# Substitutions in a minibinder against a single-stranded DNA-binding protein

The target was a single-stranded DNA-binding protein from the Terrabacteria group.

Target sequence: MAVRGLNKVFLIGNLGADPEMRYTPSGRAVTTFRLAVSRTWKDPNTGEQQQDTQWFRVVAWAQLAEICNRYLSRGRQVFVEGRLQTRSWEGQDGTRRYVTEVVAQDVVLLGAAPAVAEELPAIDLGVPPEEGLEEEEELPF

Starting binder sequence: QLYYDNPADLLLKKLKKFEKEVKKFLDENGASEEDKEEAKKIFKKAFKLMKKAVEKGQSVPFVLQLPLPPSSGGVGPSSLIPFRYYFNYYQ

Computed backbone of the complex, before any changes:
């Protein structure tokens, strides 16, 4: 019997845009936001700075959704504790489509770090990818 | 709680609590002592990086890949927890 697993995500990063809150047909609050998680390092051979940015879609439900929508904003640095969840649905063309999200269990607003670009002149967090995504229109929630 | 006076302490407590959960998971699933030791090394590195990143106000992605025994007549679904480990460093 005992199906046992571990599913835990810890992220520290900056919001790429303001969070978006909506309600499901059953009336449950849901807030989503995109979190930029970056690393930089110096190439030991050339001295050039290198940067990599990963984007995560974070989903918060119910009371946490309302808190995130009220207190978070573009550029804010947060810690997120949660789990990965992959959802699927059938697209208009009949294929299975998948999205992997971080379902937040806790969100902690870290200090008053500046907005994404103000203090990182040569190391931007990158362009938030949500401008090219159609996730809200294709996702079942 | 969204705000903390010393977020480093809170975040390290959360990581330590999760380390206890991983140790329990490994014990309950019969992980070898080698696998348990590798997990300790991974958490030691994660503690260092999280502490440093919080002190510098930097992003801290990390991925923890747990050592699993080879599939030798396993039962039930796989239970691997994906963590991401990124080396973030502002200069």
């Amino acid at each position: 019997m005992a199906v046992r697993g571990l599913n835990k995500v810890f992220l520290i990063g900056n919001l790429g845009a303001d969070p978006e809150m909506r309600y499901t047909p059953s009336g449950r609050a849901v807030t989503t936001f995109r979190l930029a998680v970056s690393r930089t390092w110096k190439d030991p051979n050339t001295g050039e700075q290198q940067q990599d940015t990963q984007w995560f879609r974070v989903v918060a439900w119910a009371q946490l959704a309302e808190i995130c929508n009220r207190y978070l904003s573009r550029g804010r640095q947060v810690f997120v504790e949660g789990r990965l969840q992959t959802r699927s649905w059938e697209g208009q063309d009949g294929t299975r489509r998948y999205v992997t999200e971080v379902v937040a269990q806790d969100v902690v607003l870290l200090g008053a770090a500046p907005a994404v670009a103000e203090e990182l002149p040569a190391i931007d967090l990158g362009v938030p990818p949500e401008e090219g995504l159609e996730e809200e229109e294709e996702l079942p929630f | 709680q969204l705000y903390y006076d010393n977020p480093a302490d809170l975040l390290l407590k959360k990581l330590k609590k999760f380390e206890k959960e991983v140790k329990k998971f490994l014990d309950e699933n019969g992980a070898s002592e080698e696998d348990k030791e590798e997990a300790k090394k991974i958490f030691k590195k994660a503690f260092k990086l999280m502490k440093k990143a919080v002190e510098k106000g930097q992003s801290v992605p990390f991925v923890l890949q747990l050592p699993l025994p080879p599939s030798s007549g396993g039962v039930g679904p796989s239970s691997l927890i994906p963590f991401r480990y990124y080396f973030n460093y502002y200069q």

All structures and binding changes described here came from a model's predictions of each complex, and none was measured.

## The first helix and the loop at position 59

Round 1 tested Leu11Ile in the binder's first helix, and the predicted binding call was a gain. The starting design had no reliable placement on the target, whereas the variant settled with Ile11 against the target's Phe79. Isoleucine is as hydrophobic as leucine but branches closer to the backbone, a shape that may have suited the aromatic ring. With no earlier pose to compare, that remained an inference. This variant became the baseline.

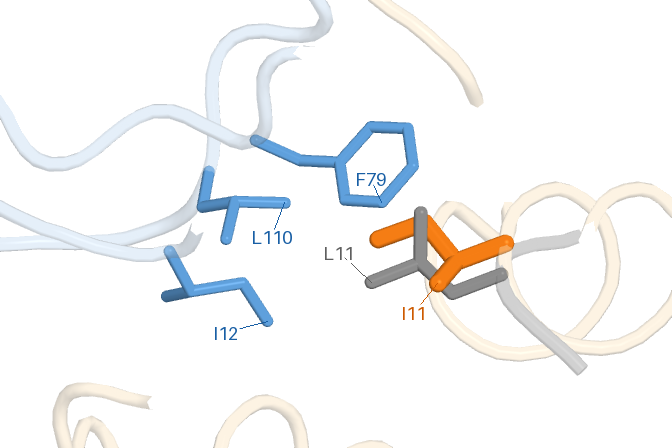
Leu11Ile near target Ile12, Phe79 and Leu110, with the old side chain in gray, the new one in orange and the target's residues in blue. Each close-up shows one of several predicted models, with close polar atoms joined by dashes; the description keeps to bonds found in a majority of the models.

In round 2, the Ser59Gln variant was predicted to be a weaker binder than the baseline. The loop serine had rested against the target's Val37 and Ser38. Glutamine reached Gly13 and Ser38 and hydrogen-bonded to Asn14 and Ser38, but gave up Val37. The new bonds may not have repaid the cost of fitting a longer, more flexible side chain into this spot.

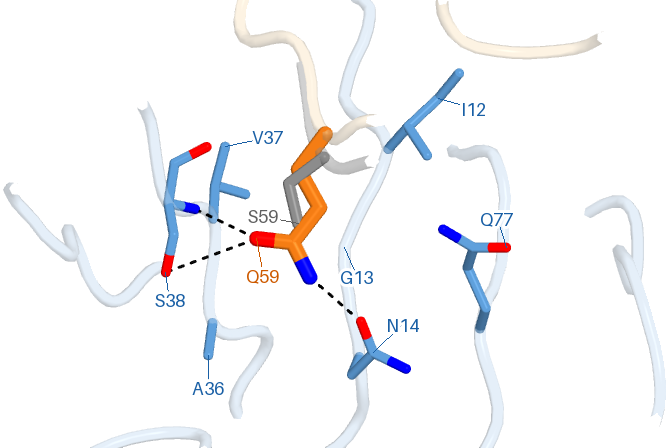
Ser59Gln beside target Gly13, Asn14, Val37 and Ser38.

Round 3 returned to the first helix with Phe18Ser, which according to the prediction made the binder worse at holding the target. Phenylalanine had covered the target's Lys8 and Phe10, while serine touched only Phe10. A ring can lie along both a lysine's hydrocarbon stem and another ring, and serine offers little such surface. Elsewhere, binder Glu21 gained a salt bridge with target Lys8 and binder Leu64 met target Leu6, without making up the difference.

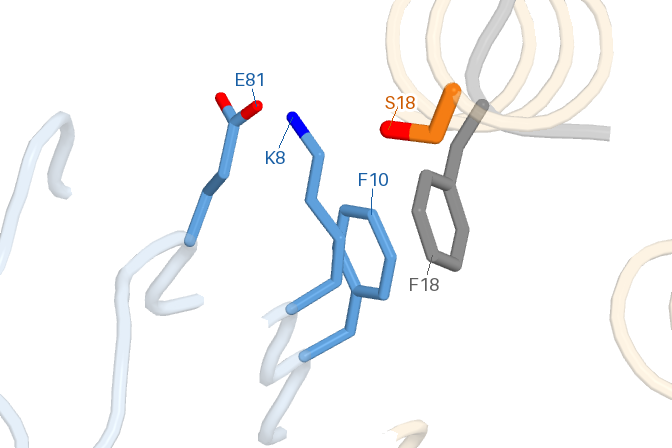
Phe18Ser with target Lys8, Phe10 and Glu81.

## The first strand and the outlying loops

For Leu66Asn in round 4, the computed call was essentially no change. Leu66, in the binder's first strand, had lain against the target's Leu6. Asparagine kept that contact and also showed a backbone-to-backbone hydrogen bond with Leu6. Such a bond needs no particular side chain, which may be why a polar residue was tolerated. The baseline kept its leucine.

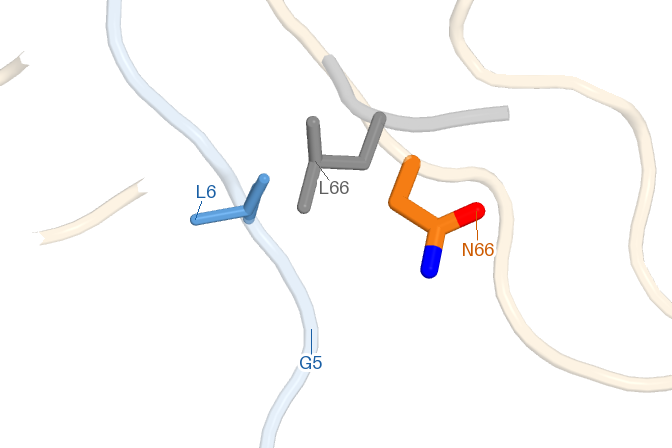
Leu66Asn next to target Gly5 and Leu6.

The Leu2Ile variant of round 5 was about equal to the baseline in predicted binding. Near the binder's N-terminus, Leu2 had nestled among the target's Ile67, Tyr71, Leu72, Val107 and Leu109, with a backbone hydrogen bond to Leu109. Isoleucine preserved all of this and added Val108. The hydrophobic patch seemed to accept either shape, and the substitution was not retained.

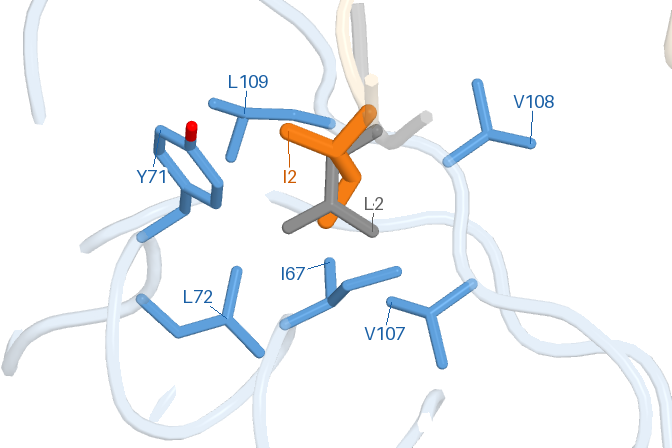
Leu2Ile among target Ile67, Tyr71, Leu72, Val107, Val108 and Leu109.

In round 6, Leu68Pro improved the binder's modelled hold on the target. Leu68, in the loop after the first strand, had made no consistent contact. Proline lay against Val3, Arg4 and Gly5 near the target's N-terminus. Its ring restricts the backbone and may have held the loop in a shape that met this segment. The baseline now carried Leu11Ile/Leu68Pro.

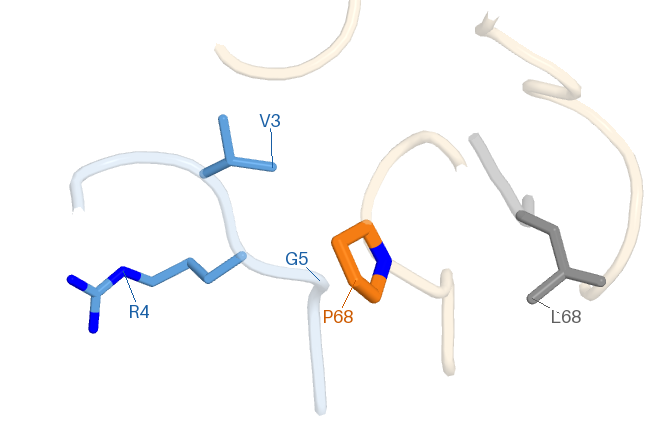
Leu68Pro by target Val3, Arg4 and Gly5, with the earlier binder superposed on the variant's pose.

## The two helices and the approach to the strand

Round 7 tried Ala53Val in the second helix, and the predicted call was a large loss. Alanine had only grazed the target's Ile12 and Gln77. Valine made fuller contact with Ile12, but the binder took up a different pose. A branched side chain may have been too bulky for the original arrangement, so a closer local contact came at the expense of the overall fit.

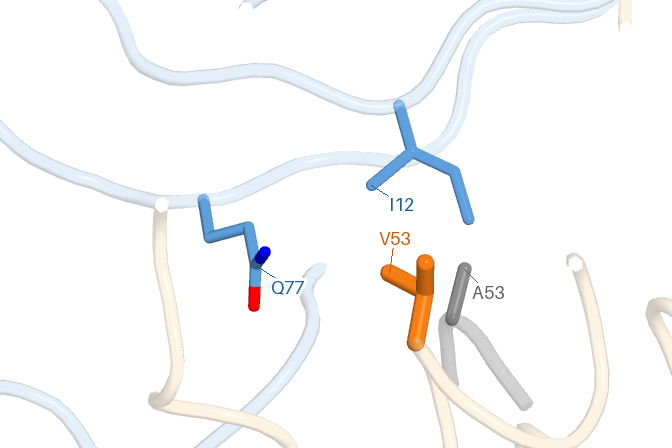
Ala53Val near target Ile12 and Gln77.

The Phe18Gln variant in round 8 was computed to bind more weakly than the baseline. Unlike serine, glutamine reached both target Lys8 and Phe10, as phenylalanine had. Binder Phe25 lost its contact with target Leu6, while binder Ala53, Leu64 and Tyr90 picked up target Ile12, Lys8 and Gln54, respectively. Since both polar replacements fell short, position 18 probably needed a broad nonpolar surface as well as reach.

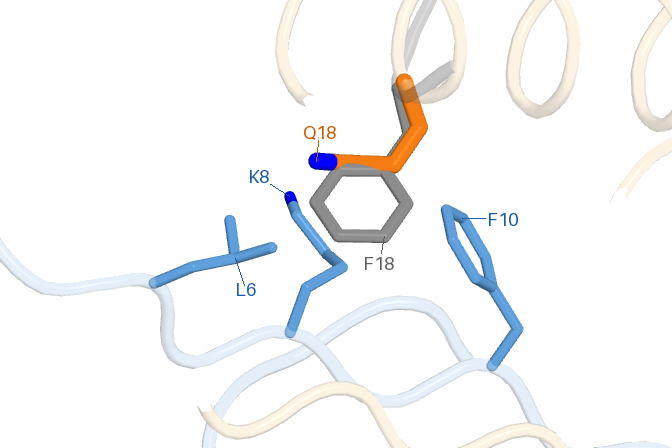
Phe18Gln with target Leu6, Lys8 and Phe10.

According to the prediction for round 9, Ser59Ala left the binder far worse at holding the target. In this baseline, serine touched target Val37 and Ser38 and hydrogen-bonded to the Ser38 backbone. Alanine, lacking the hydroxyl, only brushed its neighbors, and the pose shifted. Binder Val60 lost its backbone bond to target Ile12, and binder Met50 and Val63 came away from target Phe10 and Val9. Together with the glutamine result, this suggested that a short polar side chain helped seat the adjoining strand.

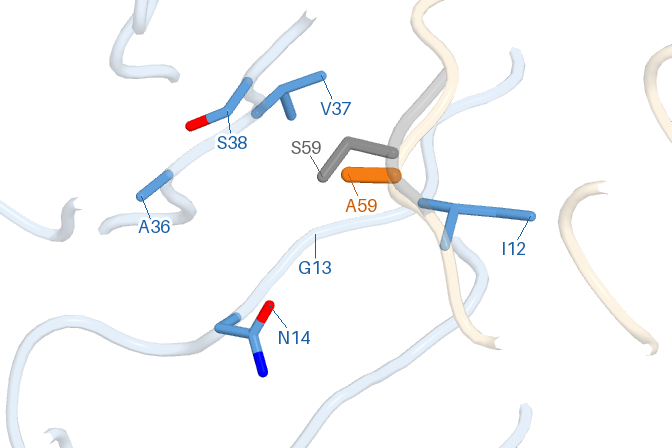
Ser59Ala beside target Ile12, Gly13, Val37 and Ser38.

The modelled call for Pro7Phe in round 10 was a large loss. Pro7, early in the first helix, had sat against the target's Leu110, and with phenylalanine the binder had no dependable pose. The larger ring may have crowded the site, or proline may have been needed to shape the start of the helix.

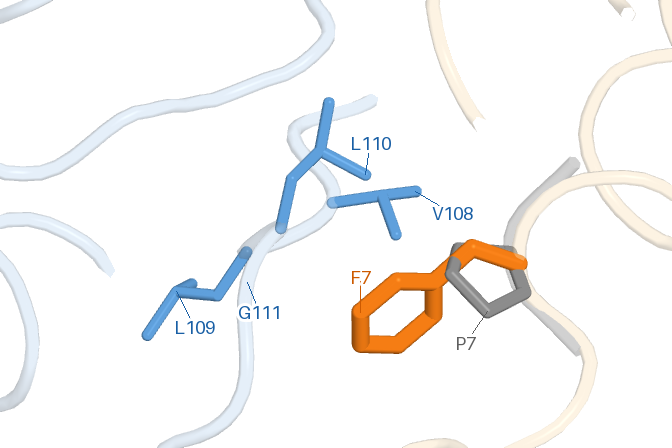
Pro7Phe near target Val108, Leu109, Leu110 and Gly111.

In round 11, the Gln58Pro variant was a much weaker predicted binder than the baseline. The backbone of Gln58, in the loop leading to the strand, had hydrogen-bonded to the target's Gln77. The variant could not be placed with confidence. Proline has no backbone amide hydrogen to donate and permits few conformations, and either property could have disrupted this loop.

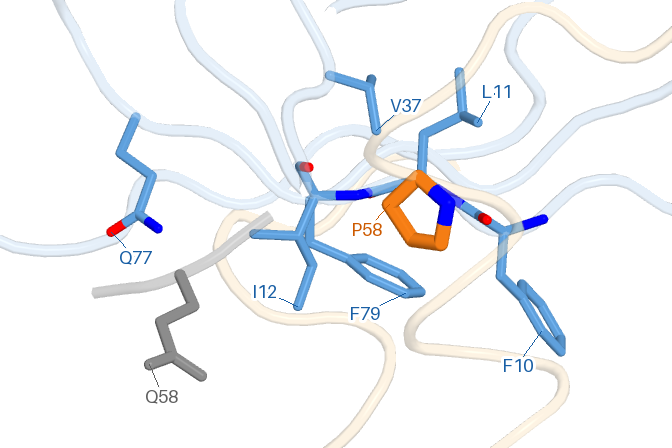
Gln58Pro near target Ile12, Val37 and Gln77, with the variant superposed on the earlier design's pose.

## The paired strand and the helix face

Round 12 tested Phe62Ala, which sharply reduced the binder's predicted hold on the target. Phe62 had lain against the target's Phe10 and shared a backbone hydrogen bond with it, in the middle of the pairing between binder and target strands. Alanine kept no lasting contact, and the pose changed. Alanine can form the same backbone bond, so the ring was probably what stabilized the pairing.

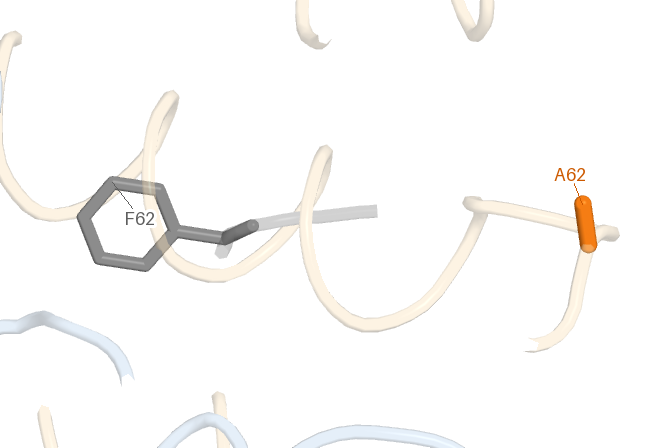
Phe62Ala with the earlier binder superposed on the variant's pose and no target residue near enough to draw.

For Leu64Lys in round 13, the computed call was a large loss. Leu64, further along the strand, had been hydrogen-bonded backbone to backbone with the target's Lys8. The variant yielded no trustworthy pose. A positive charge so near Lys8 may have been repelled, or the strand may have missed leucine's nonpolar bulk.

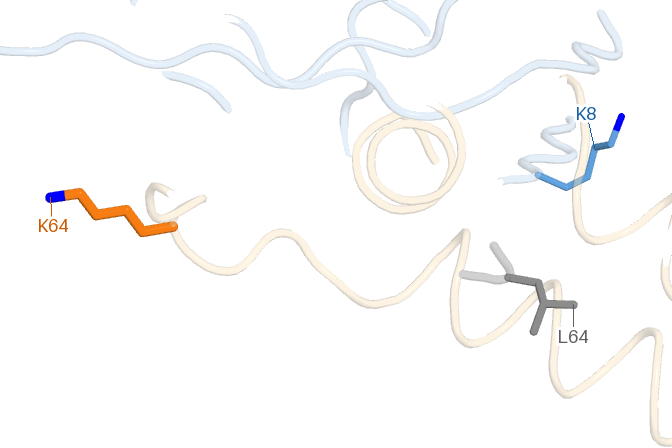
Leu64Lys beside target Lys8, with the variant superposed on the earlier design's pose.

The Phe25Asp variant of round 14 was expected to bind more weakly than the baseline. Phe25, on the first helix, had covered the target's Gly5 and Leu6. Aspartate traded these contacts for a salt bridge with Arg4, while binder Phe18 gained contact with target Leu6. A charge pair that competes with water was probably a poor exchange for nonpolar packing.

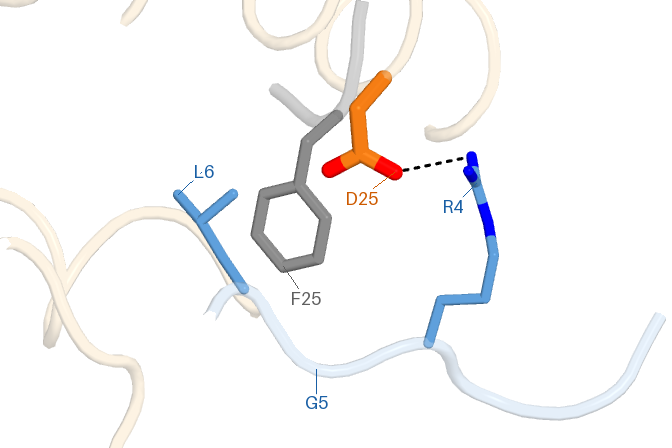
Phe25Asp with target Arg4, Gly5 and Leu6.

By the prediction for round 15, Leu64Tyr made the binder about as good at holding the target as before. Where leucine had formed a backbone bond with target Lys8, tyrosine only skimmed that residue, so the contacts did not explain the even result. Tolerance of a large uncharged ring did suggest that lysine's trouble had been charge more than size. Leu64 stayed in the baseline.

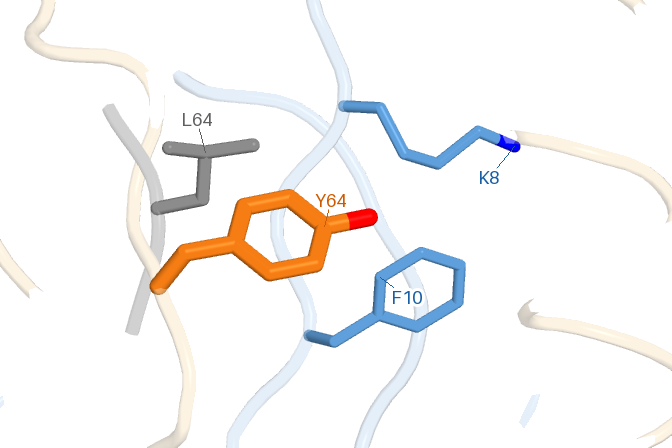
Leu64Tyr near target Lys8 and Phe10, with the earlier binder superposed on the variant's pose.

Round 16 tried Ile11Tyr, and the predicted call was a large loss. Isoleucine had fitted against the target's Phe79, whereas tyrosine left the binder without a reliable placement. Leucine had given no such placement in the starting design either, so this site appeared to select for a specific compact shape, beyond hydrophobicity alone.

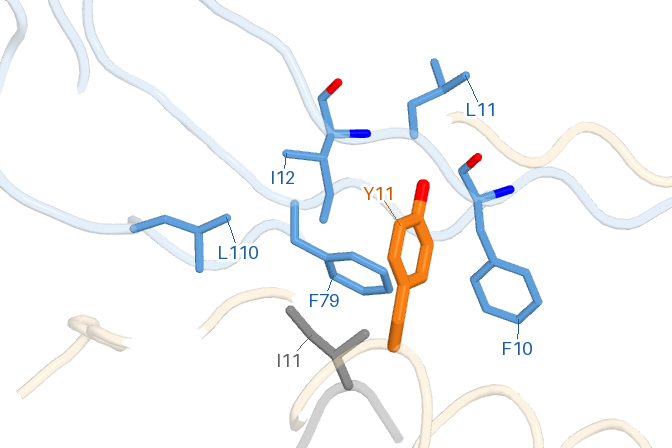
Ile11Tyr among target Phe10, Ile12, Phe79 and Leu110.

## The loop at position 83

In round 17, the Phe83Asn variant was predicted to be a far stronger binder than the baseline. Neither side chain made persistent contact with the target. Elsewhere, binder Val60 gained packing against target Ile12, and binder Pro61 and Tyr90 met target Arg39, while binder Leu10 and Lys14 lost packing against target Val108 and Asp106. The effect was presumably indirect, perhaps through a change in the loop's conformation, and the contacts did not establish its cause. The substitution was kept.

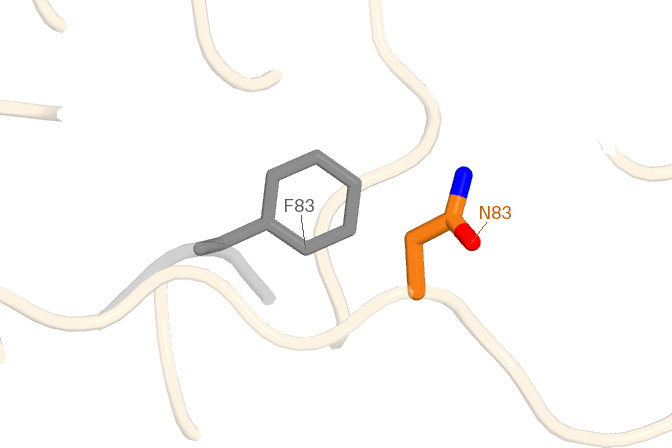
Phe83Asn with the earlier binder superposed on the variant's pose and no target residue close enough to show.

## What the target wants from a binder

The best design carried Leu11Ile/Leu68Pro/Phe83Asn. It had a confidently modelled interface and was predicted to bind far better than the starting design.

Final binder sequence: QLYYDNPADLILKKLKKFEKEVKKFLDENGASEEDKEEAKKIFKKAFKLMKKAVEKGQSVPFVLQLPPPPSSGGVGPSSLIPNRYYFNYYQ

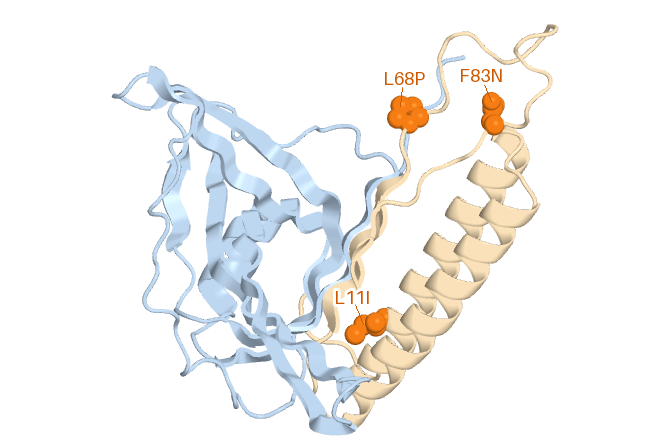
The whole final complex, with the target in pale blue, the binder in pale orange and the side chains that differ from the start as orange spheres.

The predictions favored a binder that paired its own strand with the target's, with binder Val60, Phe62, Leu64 and Leu66 making backbone bonds to target Ile12, Phe10, Lys8 and Leu6, respectively. Along that strand they favored a ring at 62 and an uncharged residue at 64, while 66 accepted asparagine. Flanking it, they preferred a short polar serine at 59 and proline at 68.

On the first helix, the predictions favored Pro7 against target Leu110, Ile11 against target Phe79, and phenylalanines at 18 and 25 over the target's Lys8, Phe10 and Leu6. Binder Lys14 also formed salt bridges with target Glu81 and Asp106, though it was never varied. Either leucine or isoleucine served at binder position 2, and asparagine was preferred to phenylalanine at 83, away from the target.

The predictions argued against added bulk at binder positions 7, 11 and 53, proline at 58, lysine at 64, and trading aromatic packing for polar contacts, even when a new salt bridge came with the trade.